The target was an ATPase AAA from Bacteria, and the sequence shown may be only one domain of it. Proteins of this family use the energy of ATP to do mechanical work on other molecules.

Target: MLRTLVETELAARDASNVVNRLKAAAFPVPKTLESFDVATSSIQPKVFDYLSSLEWIRAQRNLAIIGPAGTGKSHTLIGLGTAAIHAGLKVRYFAAADLVETLYRGMADNTVGKIIESLLRVDLIILDELGFAPLDDTGTQLLFRLVAGAYERRSLAIGSHWPFEQWGRFLPEQTTAVSILDRLLHHATVVITDGQSYRMKDAQHRKENATTT

The binder was a nanobody of 124 residues, and its starting sequence was the first incumbent.

Starting nanobody: QVQLVESGGGLVQAGGSLRLSCAASGRTSRILLMGWFRQAPGKEREFVAAIFLILGSTYYADSVKGRFTISRDNAKNTVYLQMNSLKPEDTAVYYCAASNYFMDGRSPDEYNYWGQGTQVTVSS

This is the structural model for those sequences.
């Protein structure tokens, strides 16, 4: 009787902690790894299994998911973040433009360092939609400061629709952009999602059928 | 959607050198990783070298480290394997491979695209 009551109270507190961590992560939508259709995605099962293990987060390694819109990048990132919270890890999610704006505001009141150190207390920082809006030189330096601060200390997971060779389009200074890529990717798993390849395969198949028919 | 064509294989005496080339064509913009594997008759495909194309980081099997060098010519969409101090045990069919993701680059299962192979024969 007493053991059952204690077990019930511990389960309720554990459920409340997960709810609080999910709220603190600030995900824009709820997503889980279970709801992601790996079989129809361009993400190979071996890679998906590795990422789902969450050991890369415990090892302070990074993740970069690159590919066209609608190829499952955000679902994967949010799903991994959700799984990490259920495994007892702390997670923060940002659209990358919103994070850079927050750091900009921190410049006005001299709190950039405090904001970055607060972010570096979590286990995983997710920067989604990197490159949706271009950065100026200051924004690029603020991003570099976060990436360098996390290097070998905390895990970053990023999502972008820009191929790496086009990152100069939103990171205006090439030397800083190269430095960001070096720190971000040195200890990373890198995934290219292939919705363009999937759509091109469908278009090619339709052309072949039309030509032969 | 990616075709890989190896060239540069042949017969060479022990201690000699060869340079293999792998030309990539098709939808190459999504390739992150290129590597070389080799296979002797009756044996499994063995990792030789790989290059992570974003950073230019290179990886080698212990058996070839210090003798082989992998490199890339960005202008030609081509990857090279410079093989020096060749030994008879280097005799194999050498395969170029490519992948649209990167984890560690050493397993054949990591690679999506494969070339036809080029024979390298090292005589005593």
């Amino acid at each position: 009787m007493l053991r059952t009551l204690v077990e019930t109270e511990l389960a309720a507190r554990d459920a409340s902690n997960v709810v609080n961590r999910l709220k603190a992560a600030a995900f824009p939508v709820p997503k889980t790894l279970e709801s992601f259709d790996v079989a129809t995605s361009s993400i190979q099962p071996k890679v998906f299994d590795y990422l789902s293990s969450l050991e890369w987060i415990r090892a302070q390694r990074n993740l970069a998911i690159i590919g066209p819109a609608g190829t499952g990048k955000s679902h994967t990132l949010i799903g991994l973040g959700t799984a990490a919270i259920h495994a007892g890890l702390k997670v923060r999610y940002f659209a990358a433009a919103d994070l850079v704006e927050t750091l900009y505001r921190g410049m006005a009141d001299n709190t950039v360092g405090k904001i970055i150190e607060s972010l570096l207390r979590v286990d995983l920082i997710i920067l989604d939609e990197l490159g949706f809006a271009p950065l100026d030189d200051t924004g690029t330096q603020l991003l570099f400061r976060l990436v360098a601060g996390a290097y070998e200390r905390r895990s970053l997971a990023i999502g972008s629709h820009w191929p790496f060779e086009q990152w100069g389009r939103f990171l205006p200074e090439q030397t800083t952009a190269v430095s960001i890529l070096d720190r971000l990717l040195h200890h990373a798993t890198v995934v290219i999602t292939d919705g363009q390849s999937y759509r091109m395969k469908d278009a090619q198949h339709r052309k072949e059928n039309a030509t032969t028919t | 959607q990616v075709q890989l064509v190896e060239s540069g294989g042949g017969l060479v005496q022990a201690g000699g050198s060869l340079r293999l080339s792998c030309a990539a064509s098709g939808r190459t913009s999504r390739i992150l990783l290129m590597g070389w594997f080799r296979q002797a008759p009756g044996k499994e495909r063995e990792f030789v070298a790989a290059i992570f194309l974003i950073l230019g980081s290179t990886y080698y099997a212990d058996s070839v480290k210090g003798r082989f060098t992998i490199s890339r010519d960005n202008a030609k969409n081509t990857v090279y394997l410079q093989m020096n101090s060749l030994k008879p045990e280097d005799t194999a069919v050498y395969y170029c491979a490519a992948s649209n993701y990167f984890m560690d680059g050493r397993s054949p299962d990591e690679y999506n695209y494969w070339g036809q192979g080029t024979q390298v024969t090292v005589s005593s």

Numbering runs sequentially along each chain, not by an antibody scheme. All structures and outcomes here are a model's predictions, and no experiment has tested them.

In the modelled complex, the nanobody sat on a greasy strand of the target (A188 to T193) and the helices beside it. The first loop, CDR1, placed L32 on target V190 and I192, while R27 and R30 formed salt bridges with target D194. CDR2 covered a neighbouring helix: F52 touched target L185 and V190, I54 touched F164 and L185, and L55 rested on L185. CDR3 ran along the strand, with the backbones of N100 and F102 hydrogen-bonded to those of target I192 and V190. Its side chains reached the other helix, Y101 touching target Q44 and V47, and M103 touching Y50 and T189.

## Round 1: I54→E with L55→S

Both substitutions fell in CDR2. I54 had packed against target F164 and L185, and its neighbour L55 against L185. One greasy side chain became charged, the other small and polar.

The pair was predicted to be severely damaging, and the incumbent stayed. The model settled on no reliable placement, so there were no new contacts to read. A likely reason is that charge and polarity suited greasy L185 and F164 poorly, though the two effects cannot be separated.

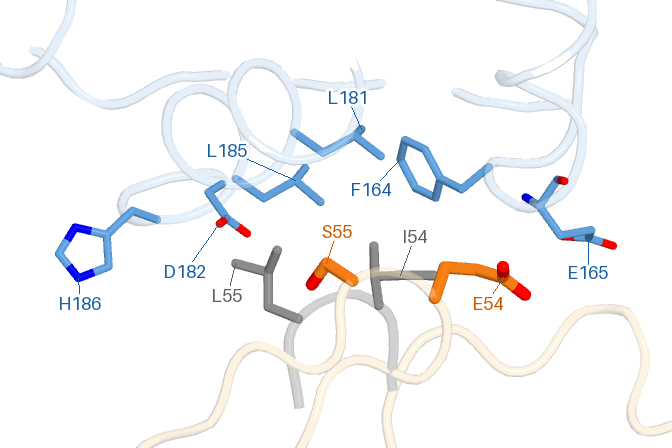
Close-up of I54→E and L55→S, with the old side chains gray, the new ones orange, and target residues F164, E165, L181, D182, L185 and H186 blue. Only one of the repeated predictions is pictured each time, with dashes for its possible hydrogen bonds; only those that persist from model to model count as bonds in the text.

## Round 2: F52→W with L55→Y

CDR2 was changed again, this time with larger aromatic side chains. F52 had bridged target L185 and V190, and L55 had covered L185.

Predicted affinity fell by a large margin, and the starting design remained the incumbent. Again the complex was not placed with confidence. The added bulk may have been hard to fit, but the round does not show which residue was responsible.

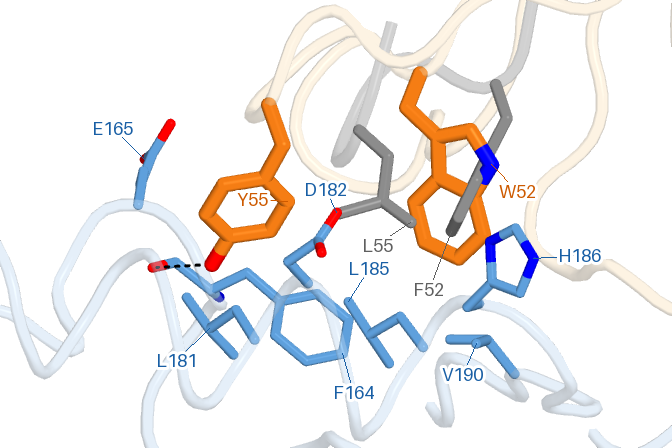
Close-up of F52→W and L55→Y, with target residues F164, E165, L181, D182, L185, H186 and V190.

## Round 3: I54→F

This substitution took I54, which touched target F164 and L185, and gave it a larger, still greasy side chain.

It was expected to hurt, plainly but not drastically, so it was not kept. F54 held on to F164 and L185 and added target E165 and L181, yet the binder's F52 lost its contact with V190. The larger ring perhaps gained its own contacts at a neighbour's expense.

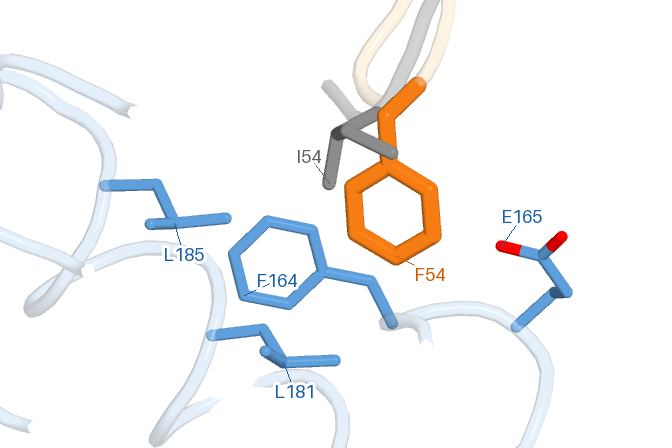
Close-up of I54→F, with target residues F164, E165, L181 and L185.

## Round 4: Y101→F

In CDR3, Y101 lay against target Q44 and V47. Phenylalanine kept the ring and dropped only the hydroxyl.

The substitution was predicted to be tolerated, with affinity about unchanged, and the incumbent was retained. F101 touched the same two residues, and the binder's D109 gained a salt bridge with target K46. The ring probably mattered more here than the hydroxyl.

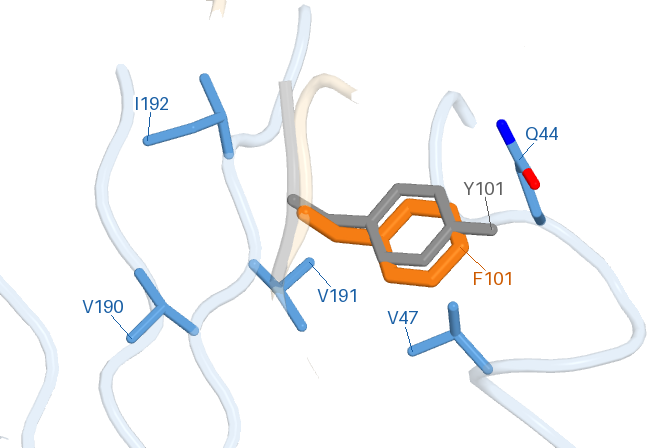
Close-up of Y101→F, with target residues Q44, V47, V190, V191 and I192.

## Round 5: Y101→D

The same tyrosine, still touching target Q44 and V47 in the incumbent, was replaced by a short, negatively charged side chain.

Predicted affinity fell, and the substitution was dropped. D101 moved to target V191 and hydrogen-bonded to the backbone of I192, but gave up Q44 and V47. That polar bond probably did not repay the lost aromatic packing.

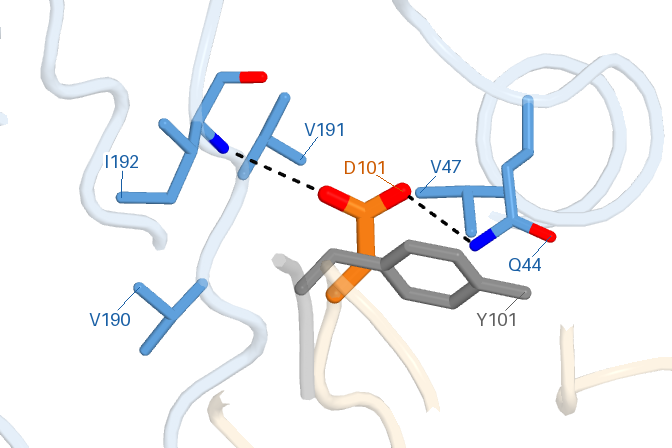
Close-up of Y101→D, with target residues Q44, V47, V190, V191 and I192.

## Round 6: Y101→H with S107→E

Y101 again started from its packing on target Q44 and V47. S107, further along CDR3, had no steady contact with the target.

Together the substitutions were predicted to be advantageous, and the double variant became the new incumbent. H101 kept Q44 and V47, E107 only grazed target K46, and D109 formed a salt bridge with K46. More negative charge near a lysine may have helped, but round 4 showed the same D109 bridge without a gain, and the pair was not split here.

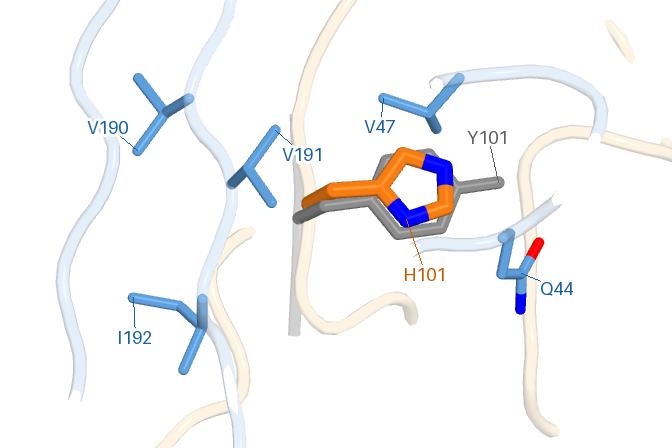
Close-up of Y101→H, with target residues Q44, V47, V190, V191 and I192.

## Round 7: L55→V

Back in CDR2, L55 packed on target L185. Valine is also greasy, but shorter.

The change was expected to hurt, and the incumbent carried on. V55 still touched L185, so the contact list alone does not explain the drop; a smaller side chain may simply have covered less of the leucine.

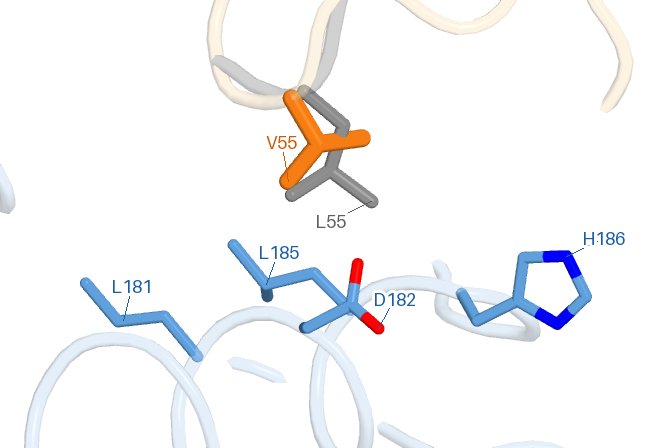
Close-up of L55→V, with target residues L181, D182, L185 and H186.

## Round 8: I54→F with L55→G

I54, on target F164 and L185, received the phenylalanine of round 3, while L55, on L185, lost its side chain altogether.

This combination was predicted to be badly damaging and went no further. No dependable pose emerged. The fall was steeper than for I54→F in round 3, which hints that removing the leucine's greasy surface added to the harm, although the incumbent had changed in between.

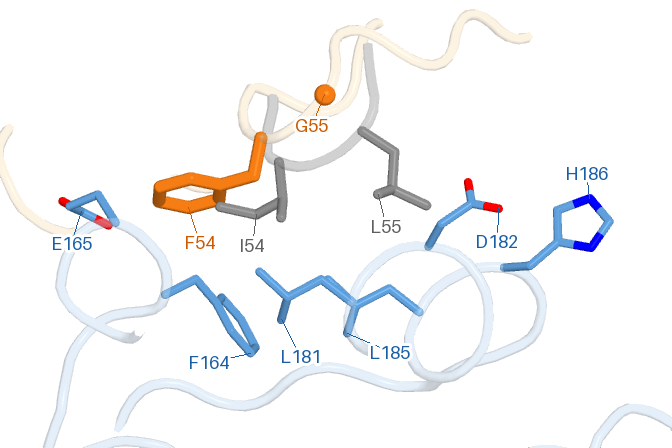
Close-up of I54→F and L55→G, with target residues F164, E165, L181, D182, L185 and H186.

## Round 9: H101→Y

This substitution restored the original tyrosine at 101 while leaving E107 in place. H101 had been touching target Q44 and V47.

Predicted affinity barely moved, so the histidine version was kept. Y101 packed on the same two residues. With E107 present, either aromatic ring seemed to serve, so histidine alone is unlikely to account for the gain in round 6.

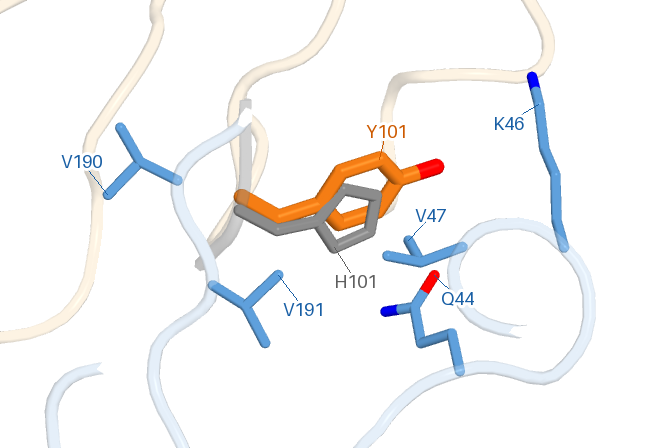
Close-up of H101→Y, with target residues Q44, K46, V47, V190 and V191.

## Round 10: L55→D

L55, packed on target L185, was exchanged for a negatively charged side chain, with nothing else altered.

A large loss of affinity was predicted, and the incumbent held. The model could not place the complex confidently. Since this was a single substitution, the harm belongs to position 55, probably because a charge replaced a greasy contact.

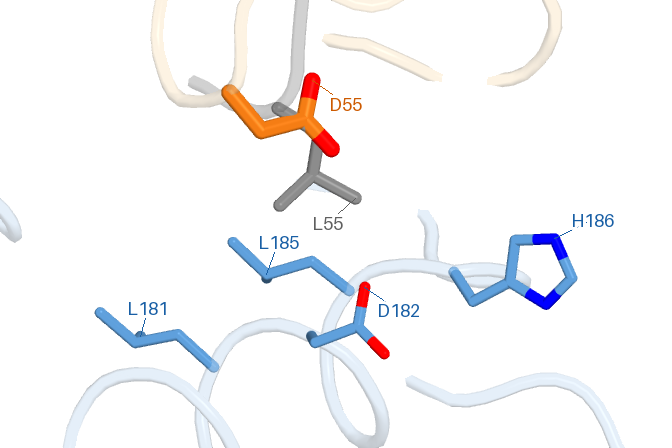
Close-up of L55→D, with target residues L181, D182, L185 and H186.

## Round 11: L32→V

In CDR1, L32 touched target V190 and I192 on the central strand. Valine trimmed it slightly and kept it greasy.

Predicted affinity rose, and V32 was carried forward in a new incumbent. It touched the same two residues, so the contacts do not explain the improvement. They show only that a smaller greasy side chain could still cover this spot.

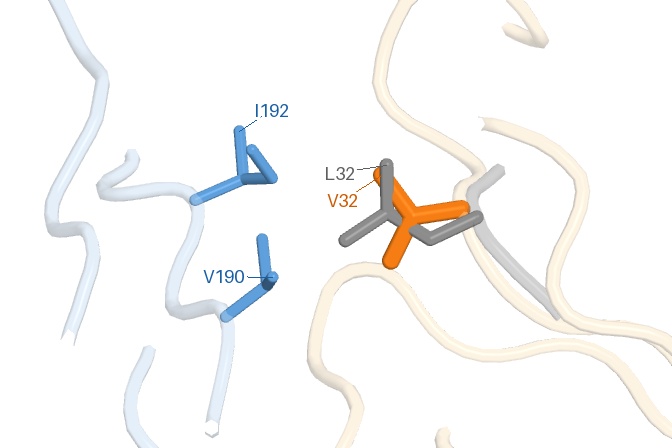
Close-up of L32→V, with target residues V190 and I192.

## Round 12: N100→Q with E107→N

N100 paired backbone to backbone with target I192. E107 now packed on target K46, and this round replaced its charge with a neutral amide.

The pair was predicted to be neutral overall, and neither substitution was adopted. Q100 kept the backbone pairing, and its side chain added a hydrogen bond to the backbone of I192. N107 hardly met K46, and the binder's M103 lost its own contact there. Gains and losses may have offset each other.

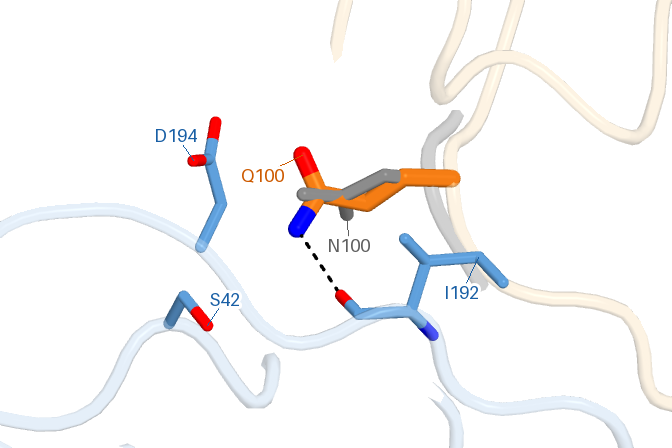
Close-up of N100→Q, with target residues S42, I192 and D194.

## Round 13: N100→T

N100 was changed again, now alone and to a smaller side chain. Its contact was still the backbone pairing with target I192.

The substitution was predicted to help, and T100 joined the incumbent. The backbone pairing survived, while S99 and the backbone of E110 each gained a hydrogen bond to target Q44. Those extra polar contacts are a plausible source of the gain.

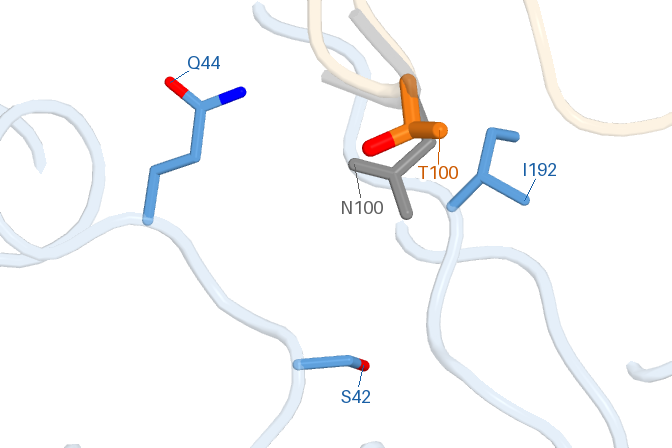
Close-up of N100→T, with target residues S42, Q44 and I192.

## Round 14: S99→L with H101→S

S99 hydrogen-bonded to target Q44. H101 by now packed on target I43, Q44, V47 and V191, and hydrogen-bonded to both the side chain and backbone of Q44.

Predicted affinity dropped sharply, and the incumbent was unchanged. L99 had no steady contact, S101 reached only V47, and the binder's V32 lost V190. Losing the aromatic ring and the polar bonds to Q44 probably both counted, though their shares are unknown.

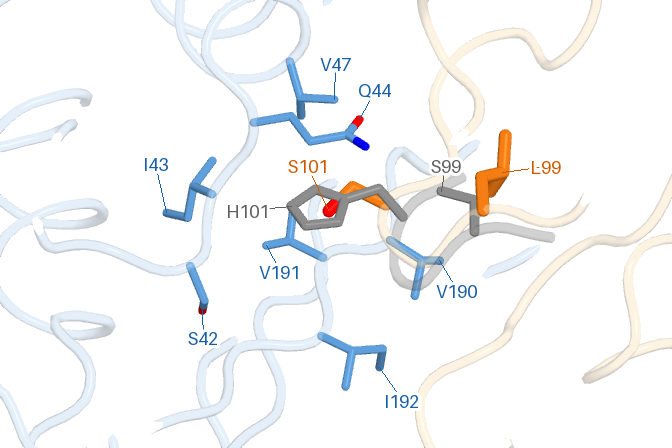
Close-up of S99→L and H101→S, with target residues S42, I43, Q44, V47, V190, V191 and I192.

## Round 15: H101→Y

The swap from round 9 was repeated, now with V32 and T100 present. H101 had the same broad set of contacts with target I43, Q44, V47 and V191.

This time the tyrosine was expected to hurt, and H101 stayed. Y101 kept Q44, V47 and V191, but lost I43 and the hydrogen bonds to Q44. The bonds from S99 and E110 to Q44 went too. Histidine's advantage thus appeared to depend on its surroundings, probably through this polar network.

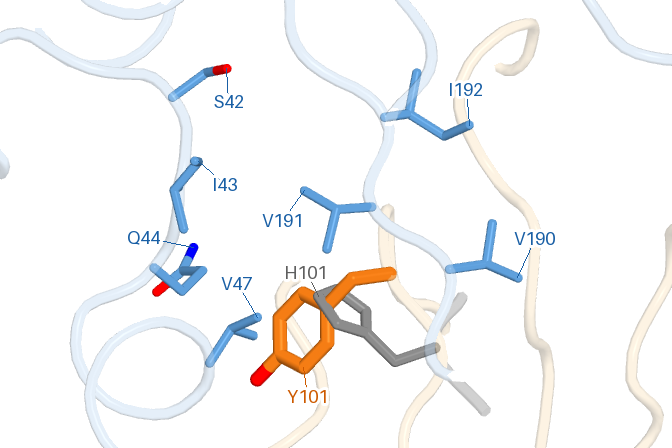
Close-up of H101→Y, with target residues S42, I43, Q44, V47, V190, V191 and I192.

## Round 16: M103→D

M103, in CDR3, packed on target K46, V47 and Y50. Aspartate replaced its long, greasy side chain with a short charged one.

The substitution was predicted to be highly damaging and was discarded. D103 did form a salt bridge with target R61 and hydrogen bonds to Y50 and T189, but the packing on K46 and V47 disappeared. V32 also lost V190, and S99 lost Q44. The new charge pairing apparently could not replace the greasy cover.

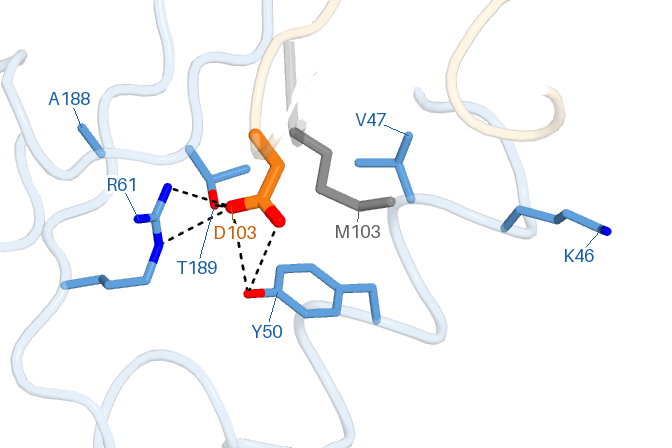
Close-up of M103→D, with target residues K46, V47, Y50, R61, A188 and T189.

## Round 17: I54→L with T100→L

I54 packed on target F164 and L185, and T100 held the backbone pairing with I192. Both became leucine.

The pair was expected to hurt badly, and the incumbent stood. L54 kept its contacts and added V190, and L100 kept the backbone pairing. However, the bonds from S99 and E110 to Q44 vanished, and H101 lost V191. That disruption around Q44 may explain the fall, but neither leucine was tested alone.

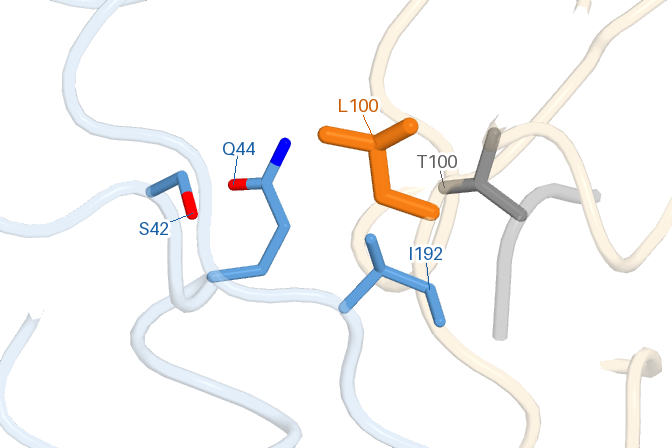
Close-up of T100→L, with target residues S42, Q44 and I192.

## The final design

The last incumbent, and the best design overall, carried L32→V, N100→T, Y101→H and S107→E. Its predicted affinity was far better than the starting design's, and its interface was modelled with confidence.

Final nanobody: QVQLVESGGGLVQAGGSLRLSCAASGRTSRIVLMGWFRQAPGKEREFVAAIFLILGSTYYADSVKGRFTISRDNAKNTVYLQMNSLKPEDTAVYYCAASTHFMDGREPDEYNYWGQGTQVTVSS

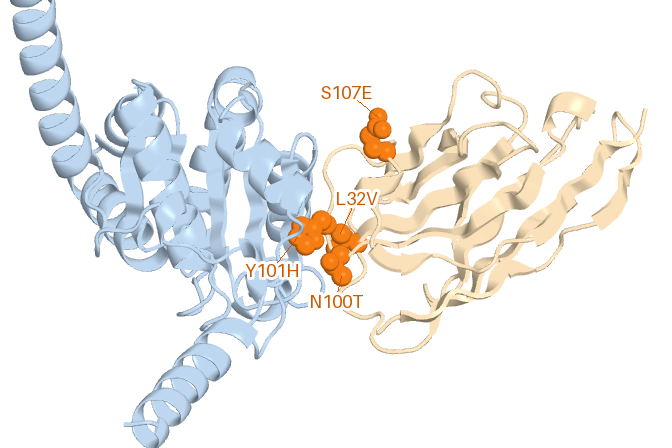
The whole final complex, with the target pale blue, the binder pale orange, and the side chains that differ from the start shown as orange spheres.

## What this target wants from a binder

The predictions favor a greasy CDR2 against the target's L185 and F164. Leucine at 55 was the best choice tried: valine was worse, aspartate far worse, and serine, tyrosine and glycine failed within pairs. Isoleucine at 54 also held its place, with phenylalanine alone a plain step down; glutamate and leucine were tried only in company. F52 is best left alone, though its one replacement was also part of a pair.

On the central strand, a modest greasy side chain at 32 is favored over V190 and I192, and valine did better than leucine. Position 100 pairs through its backbone, so its side chain acts less directly. Threonine was favored, glutamine was tolerated alongside another change, and leucine appeared only in a damaging pair.

Around Q44 and V47, position 101 wants an aromatic ring. Histidine became the better choice once T100 and V32 were present, when it could also hydrogen-bond to Q44. Aspartate was worse, and serine fell far behind in a pair. M103 should stay greasy over K46, V47 and Y50, since even a salt bridge with R61 did not rescue aspartate there. Negative charge suits K46 better from D109, and perhaps E107, whose own benefit was never isolated.

Above all, the predictions warn against putting charge where the target is greasy, and against judging a substitution by its new contacts without checking what its neighbours lose.